# Fitting a nanobody to UPF0262 protein DA69_07860

A tyrosine stands out on the helical surface of UPF0262 protein DA69_07860, in a site that mixes acidic, basic and hydrophobic side chains. The binder designed against this target is a nanobody.

Target sequence: MSATHKLTAIEIDNASLPAATAEIEHERRVAIFDLVEQNRFVPEGAAGGPYALKLSSQDNRLAFEITGPDFSRTHVLSLTPMKTVIRDYGLICESYYEALRGSSPSQIESVDMGRRGLHNEGAALLKARLEGKVEMDQETARRLFTLVCALYRRG

Starting nanobody: QVQLVESGGGLVRPGGSLRLSCAASGSVSRIYLEGWYRQAPGKQRELVARIIDEGDTAYADSVKGRFTISRDNAKNAVYLQMNSLKPEDTAVYYCNALKSKWSFEPYWGQGTQVTVSS

Predicted complex (target, then binder):
């Protein structure tokens, strides 16, 4: 197994996205850093990486432009099947943050369990949407899902 | 990019005190919260204390009144003052930080051993 099946660069086409607050820009930057730091990302038909990914959005669709050595492919996904889980993940992350401000440890754990469940659900949906196009391990799918949420969050 | 290093653990007798430190480097000055967790052998990691940027704090019931969390933003450091230590406080203590509200996992330090015994 070649160790080159990984993303090493991720770029967001900001012109295709709504203007982001400073907080949203931070969320995007953190999500990109976490994803690039460690991942397994295997585009269908690629002989090997490393890969660069450019993300852009038009209406409710997200374009994944993937480039690597002698490889270039763009996949466009409708996010309609994921709208509810994207919204709900954003909401529960805010609830988790608010719980940390003054809730008991048991209440914080309860919200955190829900947050982890929604995150896993969103990752699984994204992984399924990319089946046959890009193979990813579960941790990579989770981190990519976080980035997708950060692209569509309004402050 | 973000590195957390704990220090200040050690061996202490029951009733004694320790002060744990967690130093952070990189971009942690923009994190949303920092906290301390502990893990005793054979047990799950549990929350001990948490501090939020406005100075709001939360503590596990088992440590309320004995432990105090504090933060020094100028040094990017978080402290846990542990007083009236009991043998059941024996554990590896970890600090953590959330890099953002949507991060799946907190960033963890390596841990520092605290042992309370006669």
């Amino acid at each position: 197994m070649s160790a080159t099946h990984k993303l090493t660069a991720i770029e967001i086409d900001n012109a295709s996205l709504p203007a982001a607050t400073a907080e949203i820009e931070h969320e995007r930057r953190v999500a990109i850093f976490d994803l690039v730091e460690q991942n397994r990302f295997v585009p269908e038909g690629a002989a090997g990486g490393p890969y660069a990914l450019k993300l852009s959005s038009q209406d409710n669709r997200l374009a994944f432009e993937i480039t690597g050595p002698d490889f270039s492919r763009t996949h466009v996904l409708s996010l309609t099947p994921m709208k509810t889980v994207i919204r709900d993940y954003g909401l529960i992350c805010e609830s988790y943050y608010e719980a940390l401000r003054g809730s008991s440890p048991s209440q914080i754990e309860s919200v955190d369990m829900g947050r982890r469940g929604l995150h896993n659900e969103g990752a699984a949906l994204l992984k399924a949407r990319l089946e046959g196009k890009v193979e990813m391990d579960q941790e990579t799918a989770r981190r990519l899902f976080t980035l997708v949420c950060a692209l569509y969050r309004r402050g | 990019q973000v590195q957390l290093v704990e220090s200040g653990g050690g061996l202490v007798r029951p009733g004694g005190s320790l002060r744990l430190s967690c130093a952070a480097s990189g971009s942690v000055s923009r994190i949303y919260l920092e906290g301390w967790y502990r893990q005793a052998p054979g047990k799950q990691r549990e929350l001990v204390a948490r501090i939020i940027d406005e100075g709001d704090t939360a503590y596990a019931d088992s440590v309320k009144g004995r432990f105090t969390i504090s933060r020094d933003n100028a040094k990017n450091a978080v402290y846990l003052q542990m007083n009236s230590l009991k043998p059941e406080d024996t554990a590896v203590y970890y600090c953590n930080a959330l890099k953002s509200k949507w991060s799946f996992e907190p960033y963890w330090g390596q841990g520092t051993q605290v042992t309370v015994s006669s």

All structures and shifts in binding described here are computed predictions, not measurements. Numbering runs sequentially along each chain, without an antibody scheme, which makes the target's tyrosine Y97. Every change is made in the binder, starting from the best design so far.

## Y32F + K99R + S100D + S103G

What happens when CDR1 and CDR3 change together? Binder Y32 rests on target H26 and Y97, while K99 contacts H26, V30 and D34. S100 hydrogen-bonds to target E27 and touches V30, and the S103 backbone bonds to R115.

The combination is predicted to impair binding, so the starting design stays. No reliable pose emerges. An aspartate beside target E27 could be repelled, but this trial cannot single it out.

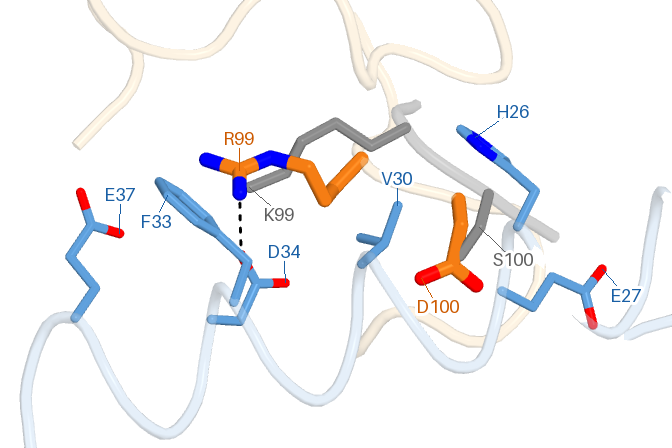
K99R and S100D near target E27, V30 and D34, with old side chains gray, new ones orange and target residues blue. Throughout, dashed lines are the polar contacts of just the one model drawn; only those that persist from model to model count as bonds in the text.

## I52F

How does a ring fare in place of CDR2's I52, which lies against target L100 and R101?

This design is expected to be a far stronger binder and is carried forward. F52 keeps both contacts and reaches Y97, probably because its broad face covers more of this patch. Binder Y32 also gains a hydrogen bond to target E27 and a backbone bond to Y97, although a few contacts elsewhere disappear.

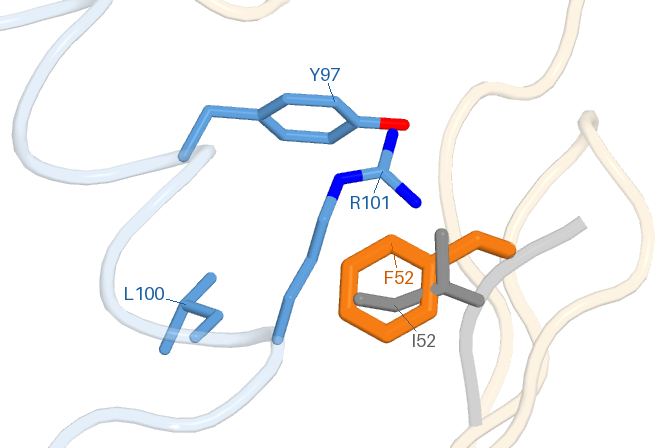
I52F beside target Y97, L100 and R101.

## R50V + A58E + K101L + F104Y

What comes of a set that makes the binder more negative? In CDR2, R50 leans on target L100 and A58 grazes L100 and R101. In CDR3, K101 pairs with target E23 and contacts E27 and Y97, while F104 rests on C93, Y96 and R115.

The result is a much poorer predicted binder and is dropped. E58 meets target R101 and Y104 moves toward H119, but V50 nearly leaves L100 and L101 cannot form the salt bridge. Those losses may contribute, as may the loss of binder Y32's backbone bond to Y97.

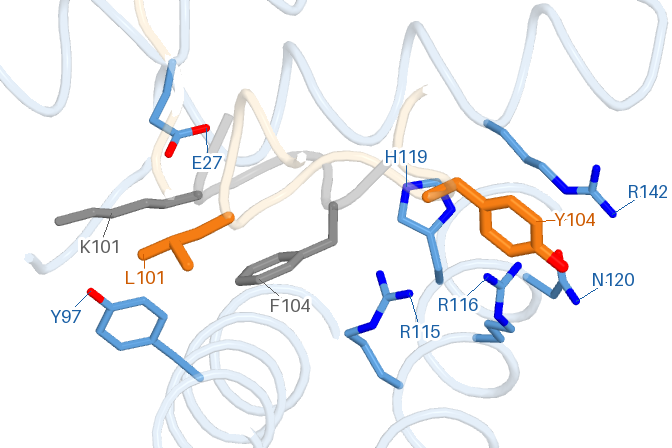
F104Y and K101L near target E27, Y97 and H119, with the old binder overlaid on the new pose.

## L33F

Does size matter at CDR1's L33, which only brushes target Y97 and L100?

Phenylalanine is predicted to impair binding greatly, so leucine stays. F33 settles against L100, while binder F104 leaves target C93. These contacts do not explain so large an effect.

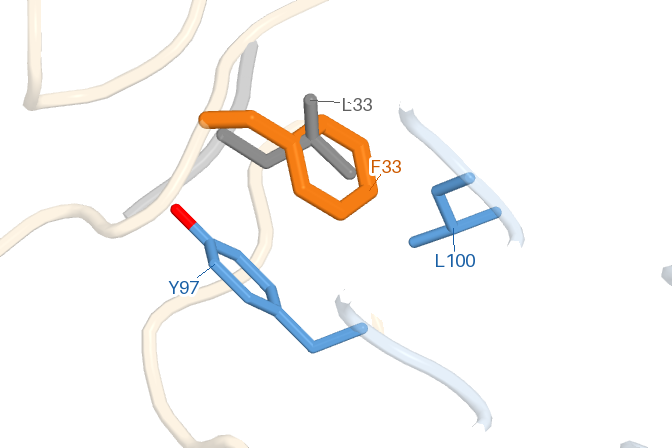
L33F next to target Y97 and L100.

## L33K + R50T + D56Y + F104L

What if all three loops change? Binder L33 skims target Y97 and L100, R50 touches L100, D56 forms a salt bridge with R101, and F104 sits against C93, Y96 and R115.

A far weaker binder is expected, and the set is discarded. K33 pairs with target D112, Y56 bonds to the backbone around L100, L104 shifts toward H119, and T50 makes little contact. The new interactions may not repay the lost R101 salt bridge and binder Y32's lost bonds to E27 and Y97.

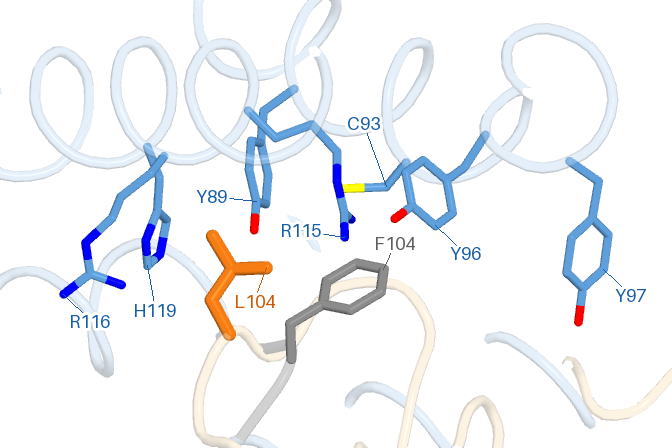
F104L among target C93, Y96, R115 and H119.

## S29E + Y32W + L33V + Y107R

How do added charges combine with a reshaped CDR1? Binder S29 has no steady partner, L33 skims target Y97 and L100, and CDR3's Y107 grazes F33 and D34. Y32 touches target E23 and H26 and bonds to E27 and Y97.

Predicted binding is essentially unchanged, and the changes are not kept. W32 preserves the tyrosine's contacts and V33 meets Y97. E29 pairs with target R29, and R107 with D34 and E37. Such salt bridges may return only what it costs to draw their charges out of water, or the changes may offset each other.

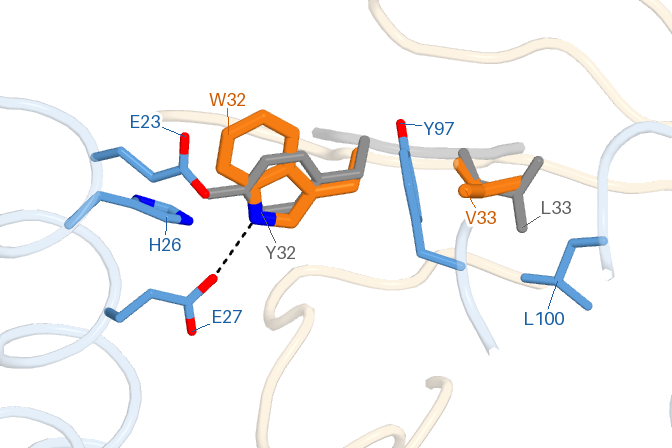
Y32W and L33V with target H26, E27, Y97 and L100.

## Y32H + F52N + S103F + F104L

What follows from redistributing the aromatic rings? Binder Y32 bonds to target E27 and Y97, and F52 covers Y97, L100 and R101. S103 lightly contacts target D34, Y89, R115 and T146, while F104 lies on C93, Y96 and R115.

This set is predicted to impair binding severely and is left behind. There is no dependable pose to interpret, though giving up the F52 ring is one plausible cost.

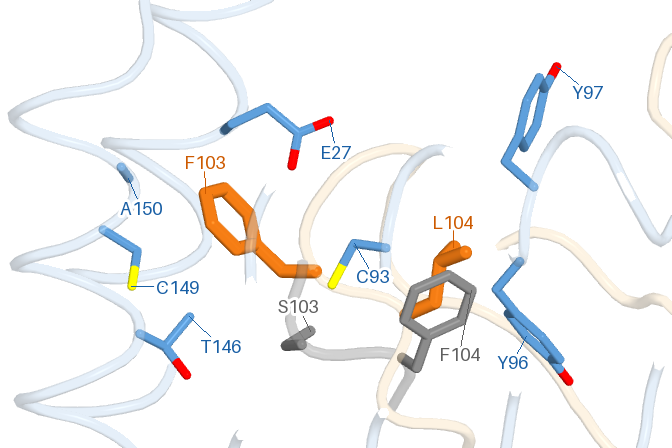
S103F and F104L near target C93, Y96 and T146.

## Y32V

What does a small, branched side chain do in place of Y32, which contacts target E23, H26, E27 and Y97?

It makes an about equally good predicted binder, and tyrosine is retained. V32 keeps only the backbone bond to Y97, and binder D53 gains one to the same residue. The backbone interaction may therefore matter more here than the ring.

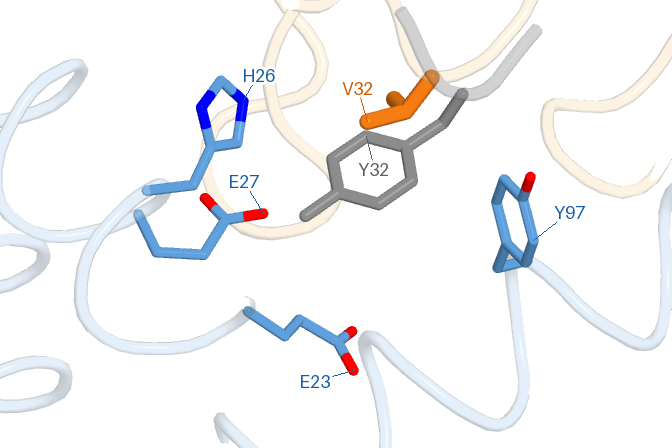
Y32V beside target E23, H26, E27 and Y97.

## R50W + D53F + E54Y + F104Y

How does a more aromatic CDR2 fare alongside a CDR3 tyrosine? Binder R50 touches target L100, D53 grazes Y97, E54 pairs with R101, and F104 rests on C93, Y96 and R115.

The design is expected to be a much weaker binder and is set aside. W50 stays on L100, F53 meets target H26, and Y104 bonds to N120, but Y54 hardly reaches the target. Losing the R101 salt bridge and binder Y32's bonds to E27 and Y97 probably outweighs the new packing.

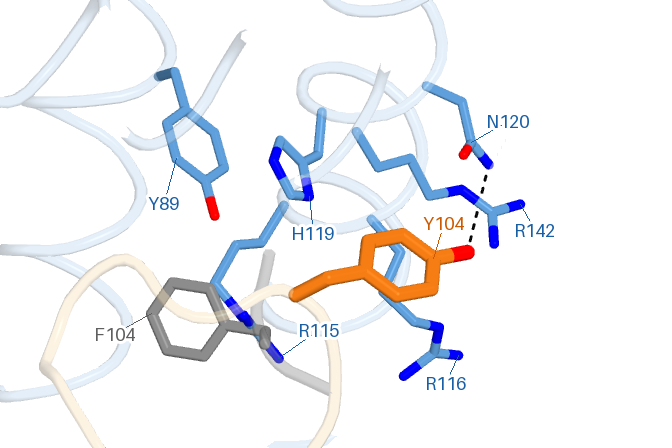
F104Y near target R116, H119 and N120, with the old binder overlaid on the new pose.

## L33I + F52I + S103P + E105G

What if isoleucines accompany proline and glycine in CDR3? Binder L33 skims target Y97 and L100, F52 covers both and R101, and S103 brushes residues including Y89 and R115. E105 pairs with target R143 but lies near acidic D34 and E139.

These changes are predicted to impair binding sharply, and none is kept. The pose shifts: I33 meets Y97 and L100, I52 retains only R101, P103 contacts Y89 and R115, and G105 has no salt bridge. Both the reversal at position 52 and altered loop flexibility could contribute.

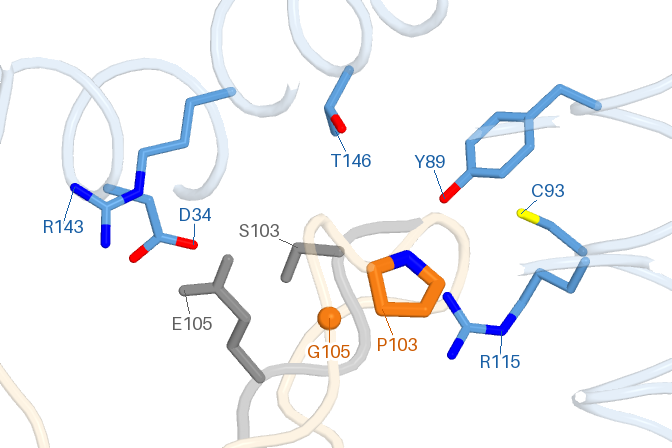
S103P and E105G near target Y89, R115 and R143.

## Y32H

Can histidine stand in for Y32, which touches target E23 and H26 and bonds to E27 and Y97?

It gives a far poorer predicted binder, so tyrosine remains. H32 hydrogen-bonds to H26 and loses the other contacts. Valine also gave up E27 without penalty, which points to the lost backbone bond to Y97 as the likelier cause.

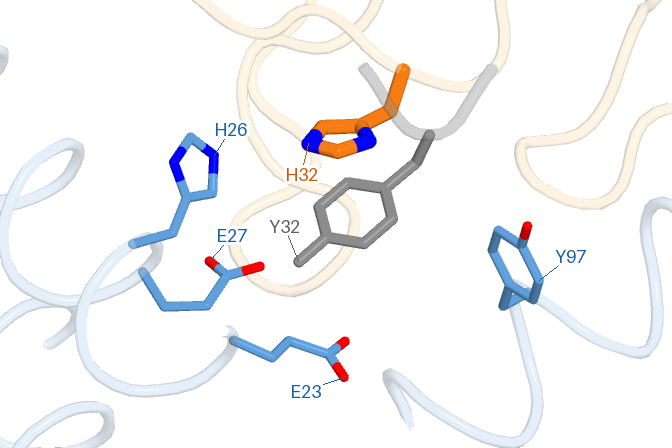
Y32H with target E23, H26, E27 and Y97.

## S100N

What does a longer polar side chain do at CDR3's S100, which bonds to target E27 and touches V30?

Asparagine is predicted to impair binding greatly and is rejected. The model yields no trustworthy pose. One possibility is that the space beside E27 fits a small hydroxyl but not an amide, or the aspartate tried earlier.

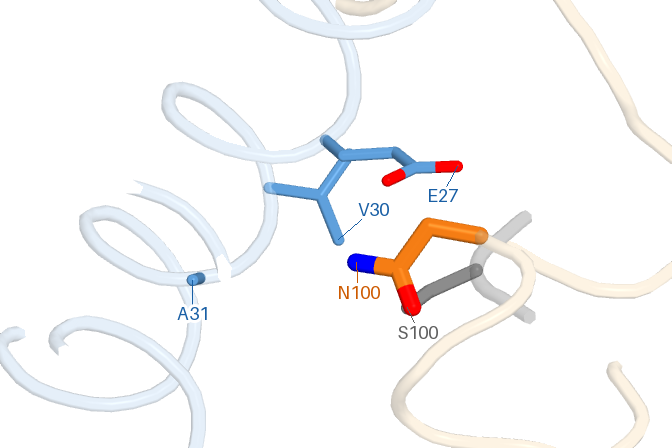
S100N beside target E27, V30 and A31.

## F104R

What happens when a positive charge replaces F104, the ring lying on target C93, Y96 and R115?

The change is predicted to improve binding and joins the best design so far. R104 lies along target R116, H119 and R142, hydrogen-bonding to H119, N120 and the R116 backbone, while its own backbone bonds to R115. These bonds apparently outweigh repulsion from R116 and R142. Binder K101 also regains a salt bridge with target E94.

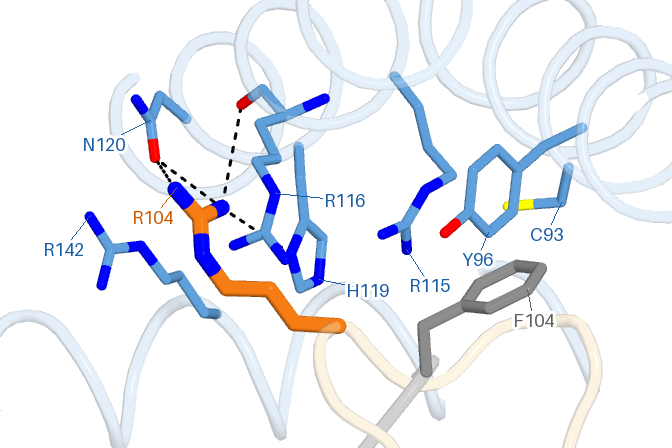
F104R among target R115, R116, H119, N120 and R142.

## R104Q

How does neutral glutamine compare with R104, which bonds to target H119 and N120 while close to positive R116 and R142?

It is expected to make a weaker binder, so arginine stays. Q104 bonds to R116, H119, R142 and the R115 backbone, but misses N120. Its shorter reach may be responsible, along with binder E105's lost salt bridge to R116.

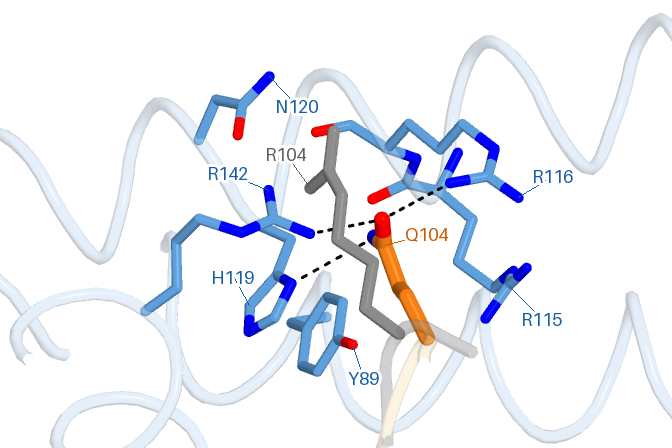
R104Q near target R116, H119, N120 and R142.

## Y32R + K99L + S103Q + E105D

What comes of a set that moves a positive charge from CDR3 to CDR1? Binder Y32 contacts target H26, E27 and Y97, and K99 meets H26 and V30. S103 bonds to target D34 and R115, and E105 pairs with R116.

The result is a better predicted binder and is kept. R32 trades the E27 bond for a salt bridge with target E23 while preserving the backbone bond to Y97. L99 and D105 retain their predecessors' contacts, and Q103 keeps the one with R115. Arginine plausibly suits the acidic neighborhood, but no single change can take the credit.

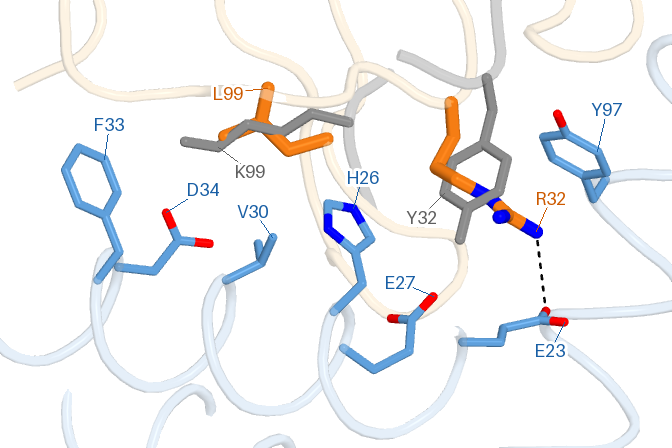
Y32R and K99L with target E23, H26, V30 and Y97.

## What does this target want from a binder?

The best design overall carries Y32R + I52F + K99L + S103Q + F104R + E105D. Its interface is modelled with confidence, and it is expected to be a far stronger binder than the start.

Final nanobody: QVQLVESGGGLVRPGGSLRLSCAASGSVSRIRLEGWYRQAPGKQRELVARIFDEGDTAYADSVKGRFTISRDNAKNAVYLQMNSLKPEDTAVYYCNALLSKWQRDPYWGQGTQVTVSS

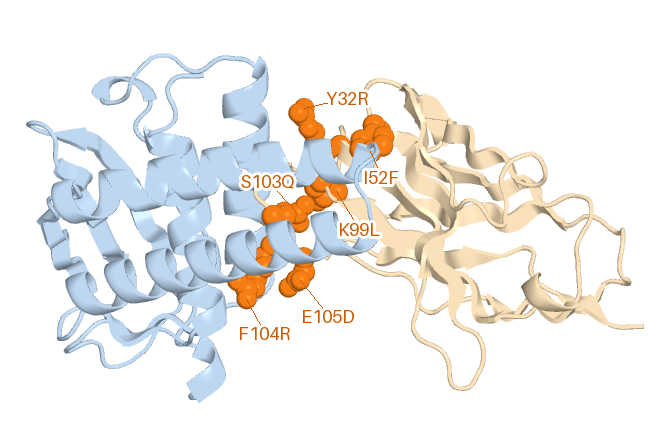
The final complex, with the target pale blue, the binder pale orange and side chains that differ from the start as orange spheres.

The predictions favor phenylalanine at binder position 52, spanning target Y97, L100 and R101, with acidic residues at 54 and 56 to pair with R101. At 104 they favor arginine, a long hydrogen-bond donor that reaches target H119 and N120 despite nearby positive charge. Position 32 accepts quite different side chains, apparently provided that its backbone bond to Y97 survives.

In CDR3, the favored design also keeps a small serine at 100 against target E27 and a lysine at 101 between E23 and E94. Binder W102 nestles against target I24, C93 and A150, though no trial tests it.

The predictions argue against histidine at 32, phenylalanine at 33 and asparagine at 100, and against adding contacts at the expense of those already made with target Y97 and R101.